# Design review: a minibinder for an Acidimicrobiia acyl carrier protein

Target, acyl carrier protein from Acidimicrobiia: MKTLTNEAANAIVVEAICAVAPDTANELAGIGLDQDVFQALELDSMDHVNVITRIWEETGIEIAERDYGRLRTLDSLTTFLISAMGSGSERPKSV

Starting binder, 80 residues: RLRERIEGKRAELERWKDADIEAYADLMEAFEEIAELKLEGERKGELTEEEERRLEDALARYNRAMFRVMRAYMEQSAAQ

Folding the sequences together gives this model.
Amino acid sequence: MKTLTNEAANAIVVEAICAVAPDTANELAGIGLDQDVFQALELDSMDHVNVITRIWEETGIEIAERDYGRLRTLDSLTTFLISAMGSGSERPKSV
Amino acid sequence: RLRERIEGKRAELERWKDADIEAYADLMEAFEEIAELKLEGERKGELTEEEERRLEDALARYNRAMFRVMRAYMEQSAAQ
Repeated sequence: MKTLTNEAANAIVVEAICAVAPDTANELAGIGLDQDVFQALELDSMDHVNVITRIWEETGIEIAERDYGRLRTLDSLTTFLISAMGSGSERPKSV
Repeated sequence: RLRERIEGKRAELERWKDADIEAYADLMEAFEEIAELKLEGERKGELTEEEERRLEDALARYNRAMFRVMRAYMEQSAAQ
């Protein structure tokens, strides 16, 4: 099972948002990790789904329609990816 | 601004066009209706209740079609 660092997960999410809404890239850096990123960028549910499907393509992790509605912050998206990819492993440890 | 976002989104959807021809057709039909309604709302300031129902319905159709397209796309990738 491949583990995913927080930095890598965040990069995947950010890249997906920028691919869906390239005109928002400058604003994205100022959005808090626990802030509704789609609301802050004025993106609708179509944009939201587009972001989800790009993440699905990049990671191979299926994101069910029932799950996408709650994945509205950078934090929730990265946490979802780390959990789904790493199965409880969040970062490398010397132990 | 809106037109540019719509054009960018339309261009992005082209990457999916070969995944499932029927699902992609459904996706684009819903997308174009969404785009039409969004542009109409921008032009006149708001949508009527009927137009809002059409938008909500089109968004739901878009979402289901997008999941169908992605499922087909990912299955094709896994089959290789």

The mostly helical site on the target offers nonpolar surface at Met46, Val49, Thr53, Trp56 and Tyr68, among the acidic residues Asp44, Asp47, Glu57, Glu62 and Glu65. Helix 3 of the starting binder does most of the packing, helix 2 helps cover target Met46, and helices 1 and 2 add salt bridges.

All structures and changes in binding described here are computed, not measured. Below, residues belong to the binder unless assigned to the target.

## 1. Leu59Tyr + Phe67Ile

With Leu59Tyr + Phe67Ile, the binder is predicted to bind more tightly than the start. On helix 3, Leu59 touches only target Met46, whereas tyrosine also lies against target Asp44 and Ser45 and hydrogen-bonds to the aspartate. Ile67 keeps target Trp56, Glu65 and Tyr68 but gives up Val49 and Ala64. The tyrosine's wider reach may explain the gain, though neither substitution is tested alone. Both carry forward.

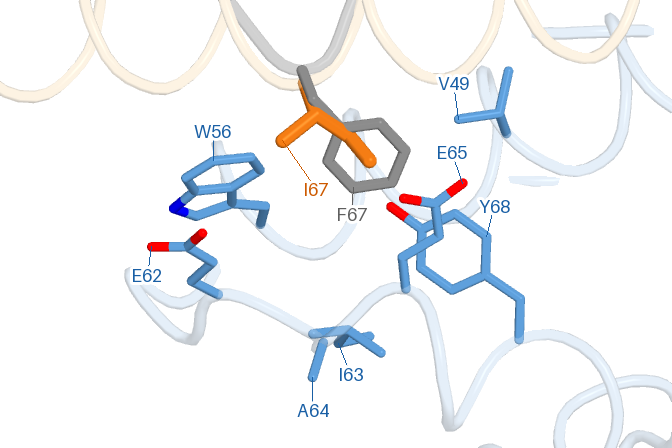
Phe67Ile, old side chain gray and new orange, with target residues including Val49, Trp56, Glu65 and Tyr68 in blue. Here and below, any dashes link polar atoms that lie close in one sampled model; the description keeps to bonds found in a majority of the models.

## 2. Asn63Gln + Met70Glu

If Asn63Gln + Met70Glu is applied to the best design so far, predicted binding falls sharply. Asn63 hydrogen-bonds to target Ser45, and Met70 rests on target Thr53, Trp56 and Glu57. The variant cannot be placed reliably, but burying a carboxylate beside target Glu57 would plausibly be costly. The pair is dropped.

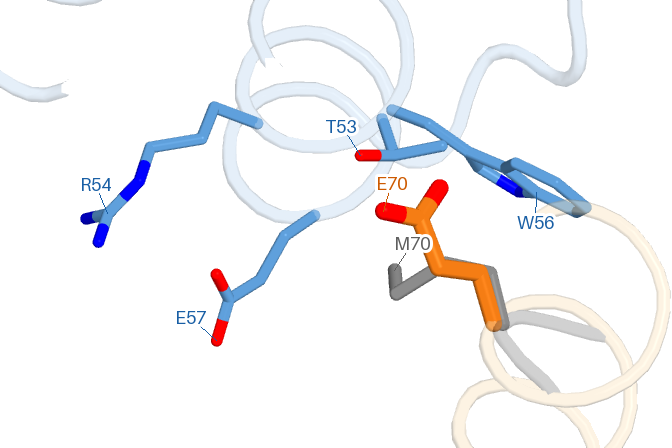
Met70Glu, overlaid on the earlier design's pose, with target Thr53, Arg54, Trp56 and Glu57.

## 3. Met70His + Tyr73Lys

Met70His + Tyr73Lys gives a worse predicted binder. His70 keeps methionine's partners and adds a hydrogen bond to the backbone of target Thr53. Lys73 loses tyrosine's packing against target Glu57 and, despite its complementary charge, finds no lasting partner. Either that loss or a more polar position 70 could be responsible, and neither substitution is kept.

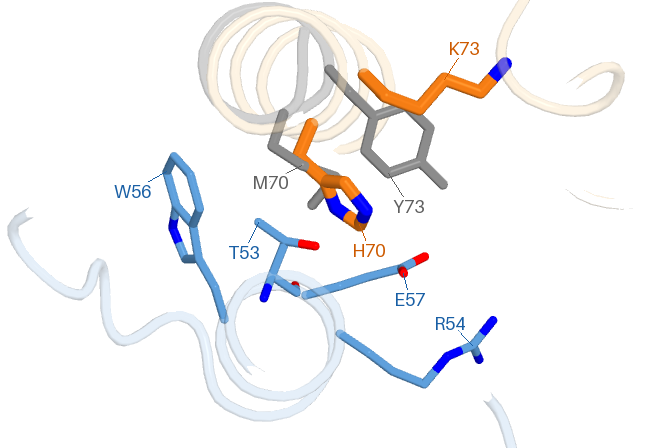
Met70His + Tyr73Lys beside target Thr53, Arg54, Trp56 and Glu57.

## 4. Arg71Asn + Met74Ile

For Arg71Asn + Met74Ile, computed affinity is down. Late in helix 3, Asn71 still touches target Trp56 and Glu62 but cannot replace arginine's salt bridge to the latter. Ile74 retains target Trp56 while losing methionine's contact with target Glu57. Reduced charge and reach may both matter, and the pair is set aside.

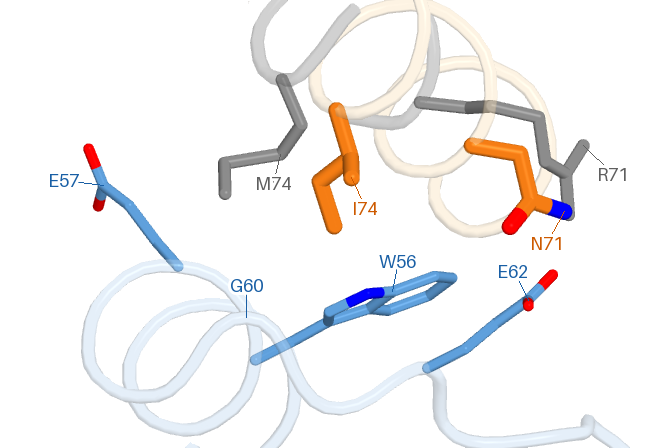
Arg71Asn + Met74Ile with target Trp56, Glu57, Gly60 and Glu62.

## 5. Glu12Met

Glu12Met is predicted to be roughly binding-neutral. This helix 1 position trades a salt bridge with target Arg54 for packing against target Asn50. The two interactions may be of similar worth, or both minor. Glu12 stays.

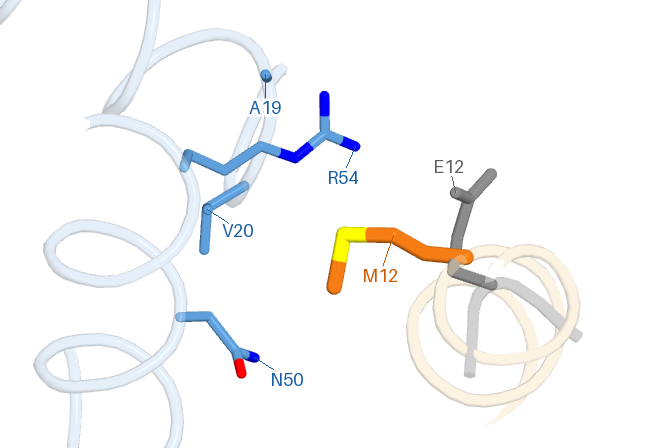
Glu12Met with target Ala19, Val20, Asn50 and Arg54.

## 6. Trp16Asn + Arg64Tyr

Trp16Asn + Arg64Tyr appears to impair modelled binding severely. Trp16 on helix 1 only grazes target Glu57, while Arg64 on helix 3 forms a salt bridge with target Glu65. No dependable structure of the complex emerges. Tyrosine cannot supply that charge pair, and removing tryptophan might unsettle the binder's own packing. Both are discarded.

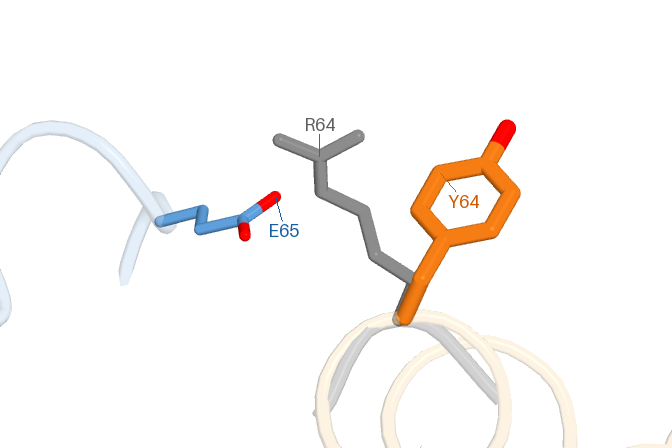
Arg64Tyr, superimposed on the earlier design's pose, with target Glu65.

## 7. Arg15Asn + Tyr62Trp

The binder with Arg15Asn + Tyr62Trp is expected to bind far more weakly than the best design so far. Arg15 on helix 1 pairs with target Glu57. Tyr62 on helix 3 fits against target Met46, Val49 and Asn50, hydrogen-bonding to the last. The variant's placement is uncertain, but a bulkier ring lacking the hydroxyl may suit this spot poorly. The step 1 design stands.

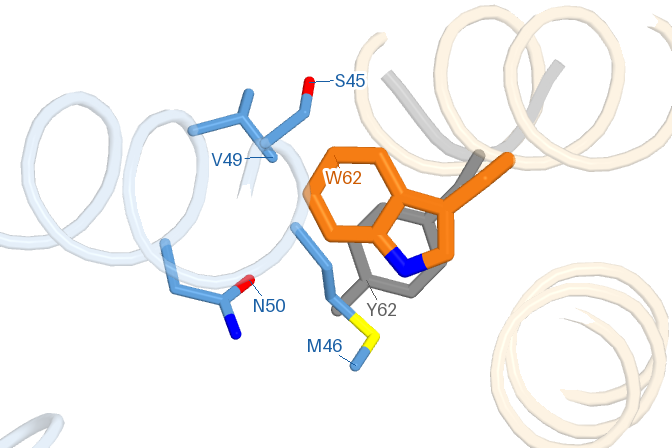
Tyr62Trp, laid over the earlier design's pose, with target Ser45, Met46, Val49 and Asn50.

## 8. Met70Phe + Glu75Arg

If Met70Phe + Glu75Arg is applied, predicted binding stays about flat. Phe70 covers target Thr53, Trp56 and Glu57 as methionine does, suggesting room for another large nonpolar side chain. Position 75 makes no persistent target contact in either form. Neither substitution is adopted.

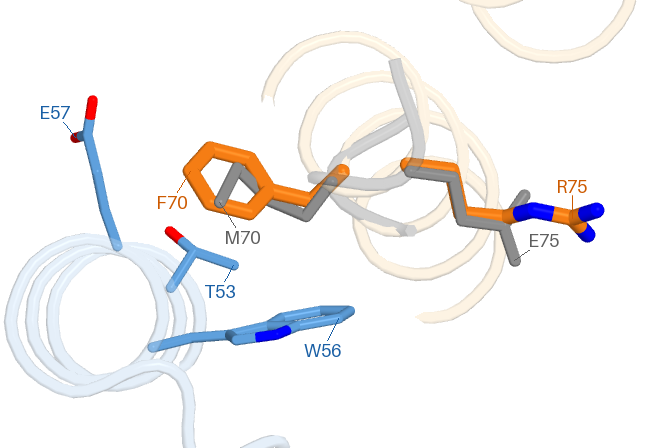
Met70Phe + Glu75Arg with target Thr53, Trp56 and Glu57.

## 9. Gly8Arg + Ser77Arg

Gly8Arg + Ser77Arg yields a better predicted binder. Neither original residue engages the target steadily. Arg8 on helix 1 now leans on target Pro22, and Arg77 near the end of helix 3 hydrogen-bonds to the backbone of target Glu57. Longer reach and added positive charge near an acidic target could both help, though the two contributions cannot be separated. Both carry forward.

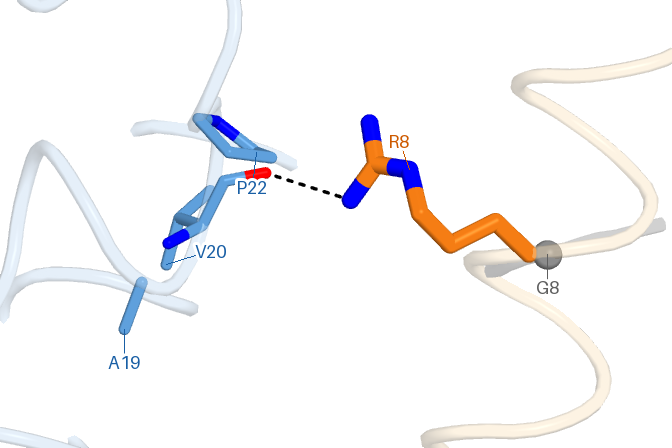
Gly8Arg with target Ala19, Val20 and Pro22.

## 10. Asn63Arg

With Asn63Arg, computed affinity is up again. Asn63 hydrogen-bonds to target Ser45 and touches Val49 on the same chain. Arginine gives up that bond, stretches across target Val49, Glu65 and Tyr68, and forms a salt bridge with the glutamate. The gain belongs to this one substitution, probably through charge pairing and broader packing, even though Arg5 loses its bridge to target Asp23. It joins the best design so far.

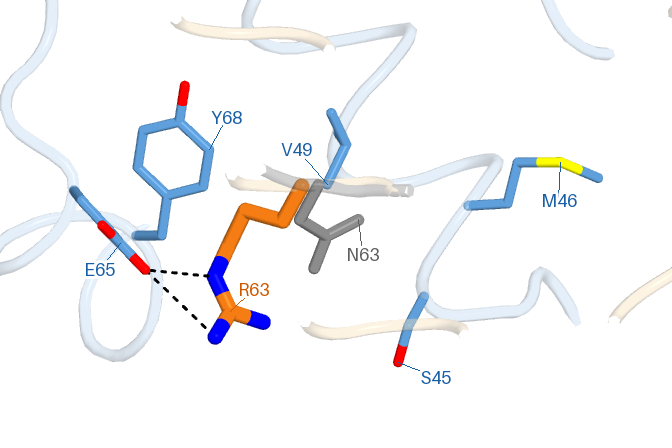
Asn63Arg among target Ser45, Met46, Val49, Glu65 and Tyr68.

## 11. Arg63Tyr + Met70Asn

Arg63Tyr + Met70Asn is a large loss for predicted binding. Tyr63 keeps arginine's packing partners but replaces the salt bridge to target Glu65 with a hydrogen bond to its backbone. The short, polar Asn70 no longer reaches target Glu57, and Tyr73 loses its hydrogen bond to that residue. Salt bridges gained on helix 1 evidently do not compensate, and the pair is dropped.

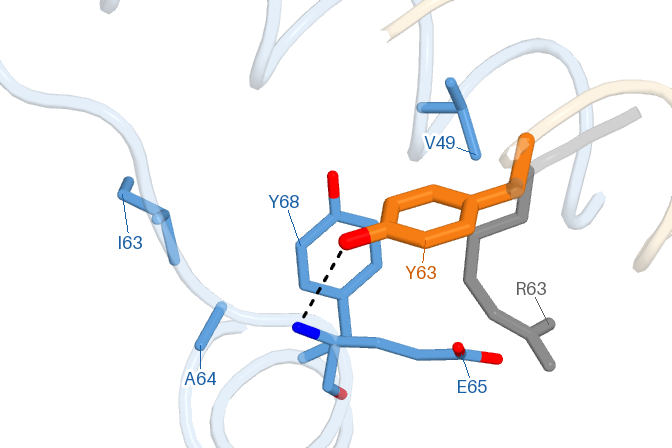
Arg63Tyr with target Val49, Ile63, Ala64, Glu65 and Tyr68.

## 12. Arg8Tyr + Phe31Val

Arg8Tyr + Phe31Val appears to have little effect on modelled binding. In the best design so far, Arg8 only brushes target Asp23, whereas Tyr8 meets target Pro22 and hydrogen-bonds to the backbone of target Ala19. On helix 2, the smaller Val31 still touches target Met46. Helix 1 also gains salt bridges, so the contacts alone do not explain the level result. Arg8 and Phe31 remain.

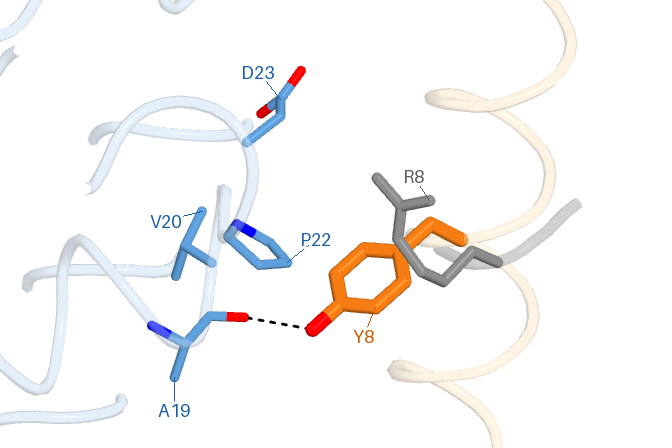
Arg8Tyr with target Ala19, Val20, Pro22 and Asp23.

## 13. Met70Gln + Arg77Lys

The binder with Met70Gln + Arg77Lys is expected to bind less tightly than the best design so far. Gln70 gains a hydrogen bond to the backbone of target Thr53 but loses contact with target Glu57. Arg77 by now only skims that glutamate, and Lys77 has no stable partner. As in step 3, a polar bond at position 70 may be a poor exchange for nonpolar packing. Neither is retained.

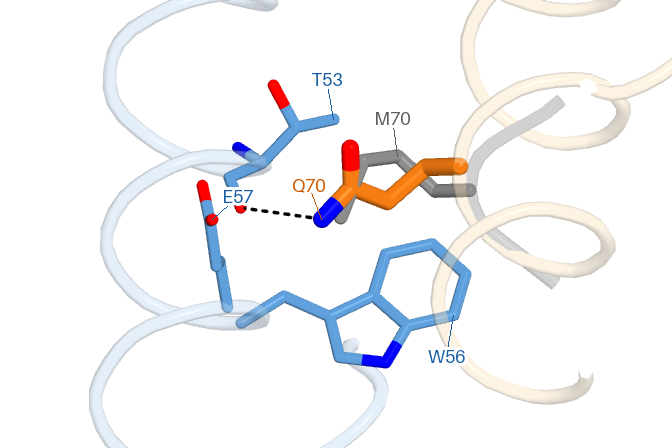
Met70Gln beside target Thr53, Trp56 and Glu57.

## 14. Tyr59Ala + Ile67Leu

If Tyr59Ala + Ile67Leu is applied, binding is predicted to go down. Ala59 loses tyrosine's hydrogen bond and packing around target Asp44 to Met46, scarcely reaching target Ser45. Leu67, the same size as isoleucine but differently branched, loses target Glu65 and Tyr68 and only grazes target Trp56. Thinner packing at either position could account for the decline, and both are discarded.

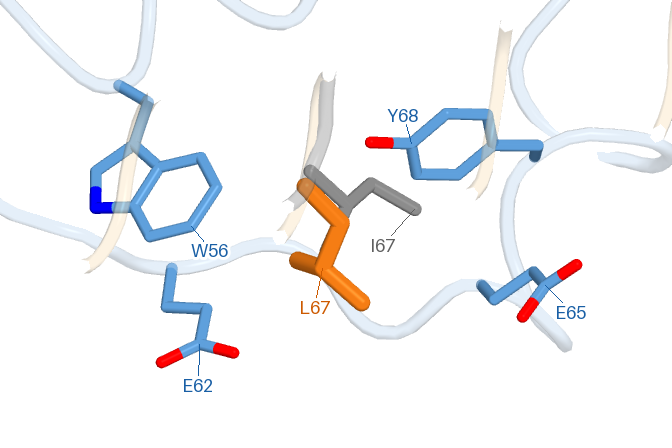
Ile67Leu with target Trp56, Glu62, Glu65 and Tyr68.

## 15. Arg15Gln + Arg71Lys

Arg15Gln + Arg71Lys brings essentially no change in predicted binding. Gln15 loses the salt bridge to target Glu57 but also removes a positive charge near target Arg54, effects that may cancel. Lys71 preserves both the packing against target Trp56 and the bridge to target Glu62, which asparagine lacks in step 4. The arginines stay.

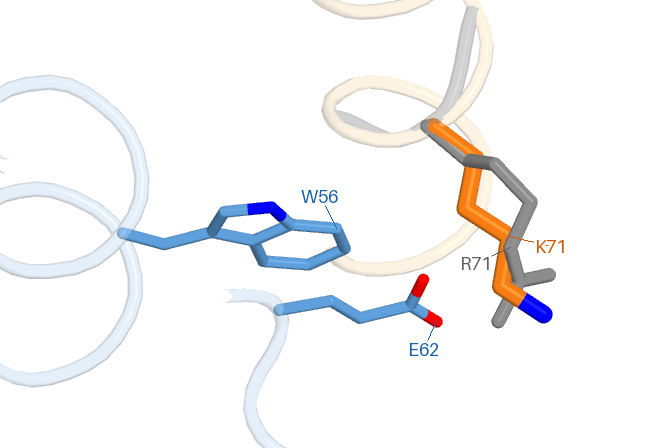
Arg71Lys with target Trp56 and Glu62.

## 16. Lys9His + Tyr59Asn

For Lys9His + Tyr59Asn, computed affinity is lower. His9 on helix 1 exchanges a salt bridge with target Asp47 for contact with target Met46. Asn59 touches only target Ser45, losing target Asp44 and Met46. This fits a preference for a large residue at position 59, although the lost bridge may also count. The pair is not kept.

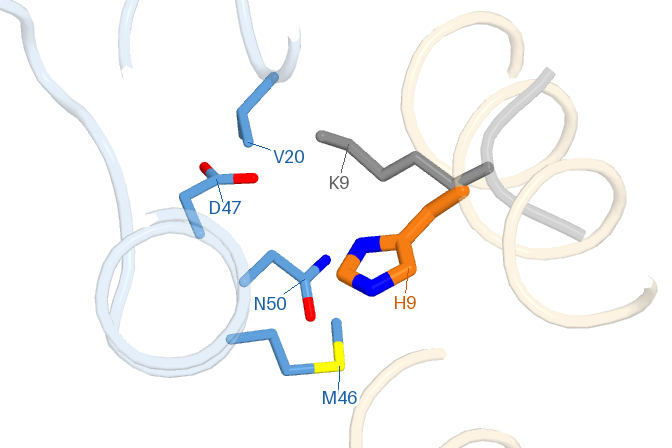
Lys9His with target Val20, Met46, Asp47 and Asn50.

## The resulting design

The best design overall comes from step 10: RLRERIERKRAELERWKDADIEAYADLMEAFEEIAELKLEGERKGELTEEEERRLEDAYARYRRAMIRVMRAYMEQRAAQ

It carries Gly8Arg + Leu59Tyr + Asn63Arg + Phe67Ile + Ser77Arg. Its interface is modelled with confidence, and it is predicted to bind far better than the start.

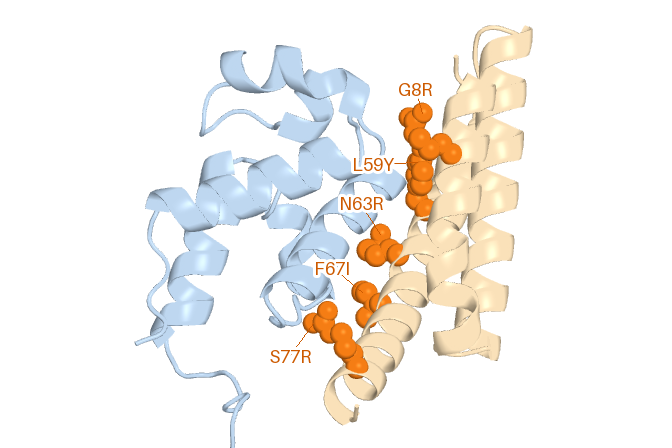
The whole final complex, target pale blue and binder pale orange, with side chains that differ from the start as orange spheres.

## What this target wants from a binder

The predictions favor an interface carried by helix 3. Tyr59 and Tyr62 combine packing around target Met46 with hydrogen bonds to target Asp44 and Asn50, supported by Phe31 and Ile34. Met66, Ile67, Met70 and Met74 spread nonpolar side chains over target Val49, Thr53, Trp56 and Tyr68, while Tyr73 meets target Glu57. Phenylalanine also seems acceptable at position 70.

They also favor long, positive side chains facing the target's acids. The clearest case is Arg63, which joins Arg64 at target Glu65. Arginine or lysine at position 71 pairs with target Glu62, and Lys9 and Lys38 pair with target Asp47 and Asp44. Arg8 and Arg77 help as a pair, though their contacts do not hold steady, and positions 12 and 15 appear tolerant of some change.

The cautions are less certain because they come from paired substitutions. On that evidence, the predictions argue against polar or acidic residues at position 70, small ones at 59, tryptophan at 62, leucine at 67, and removing the positive charge at 63, 64 or 71.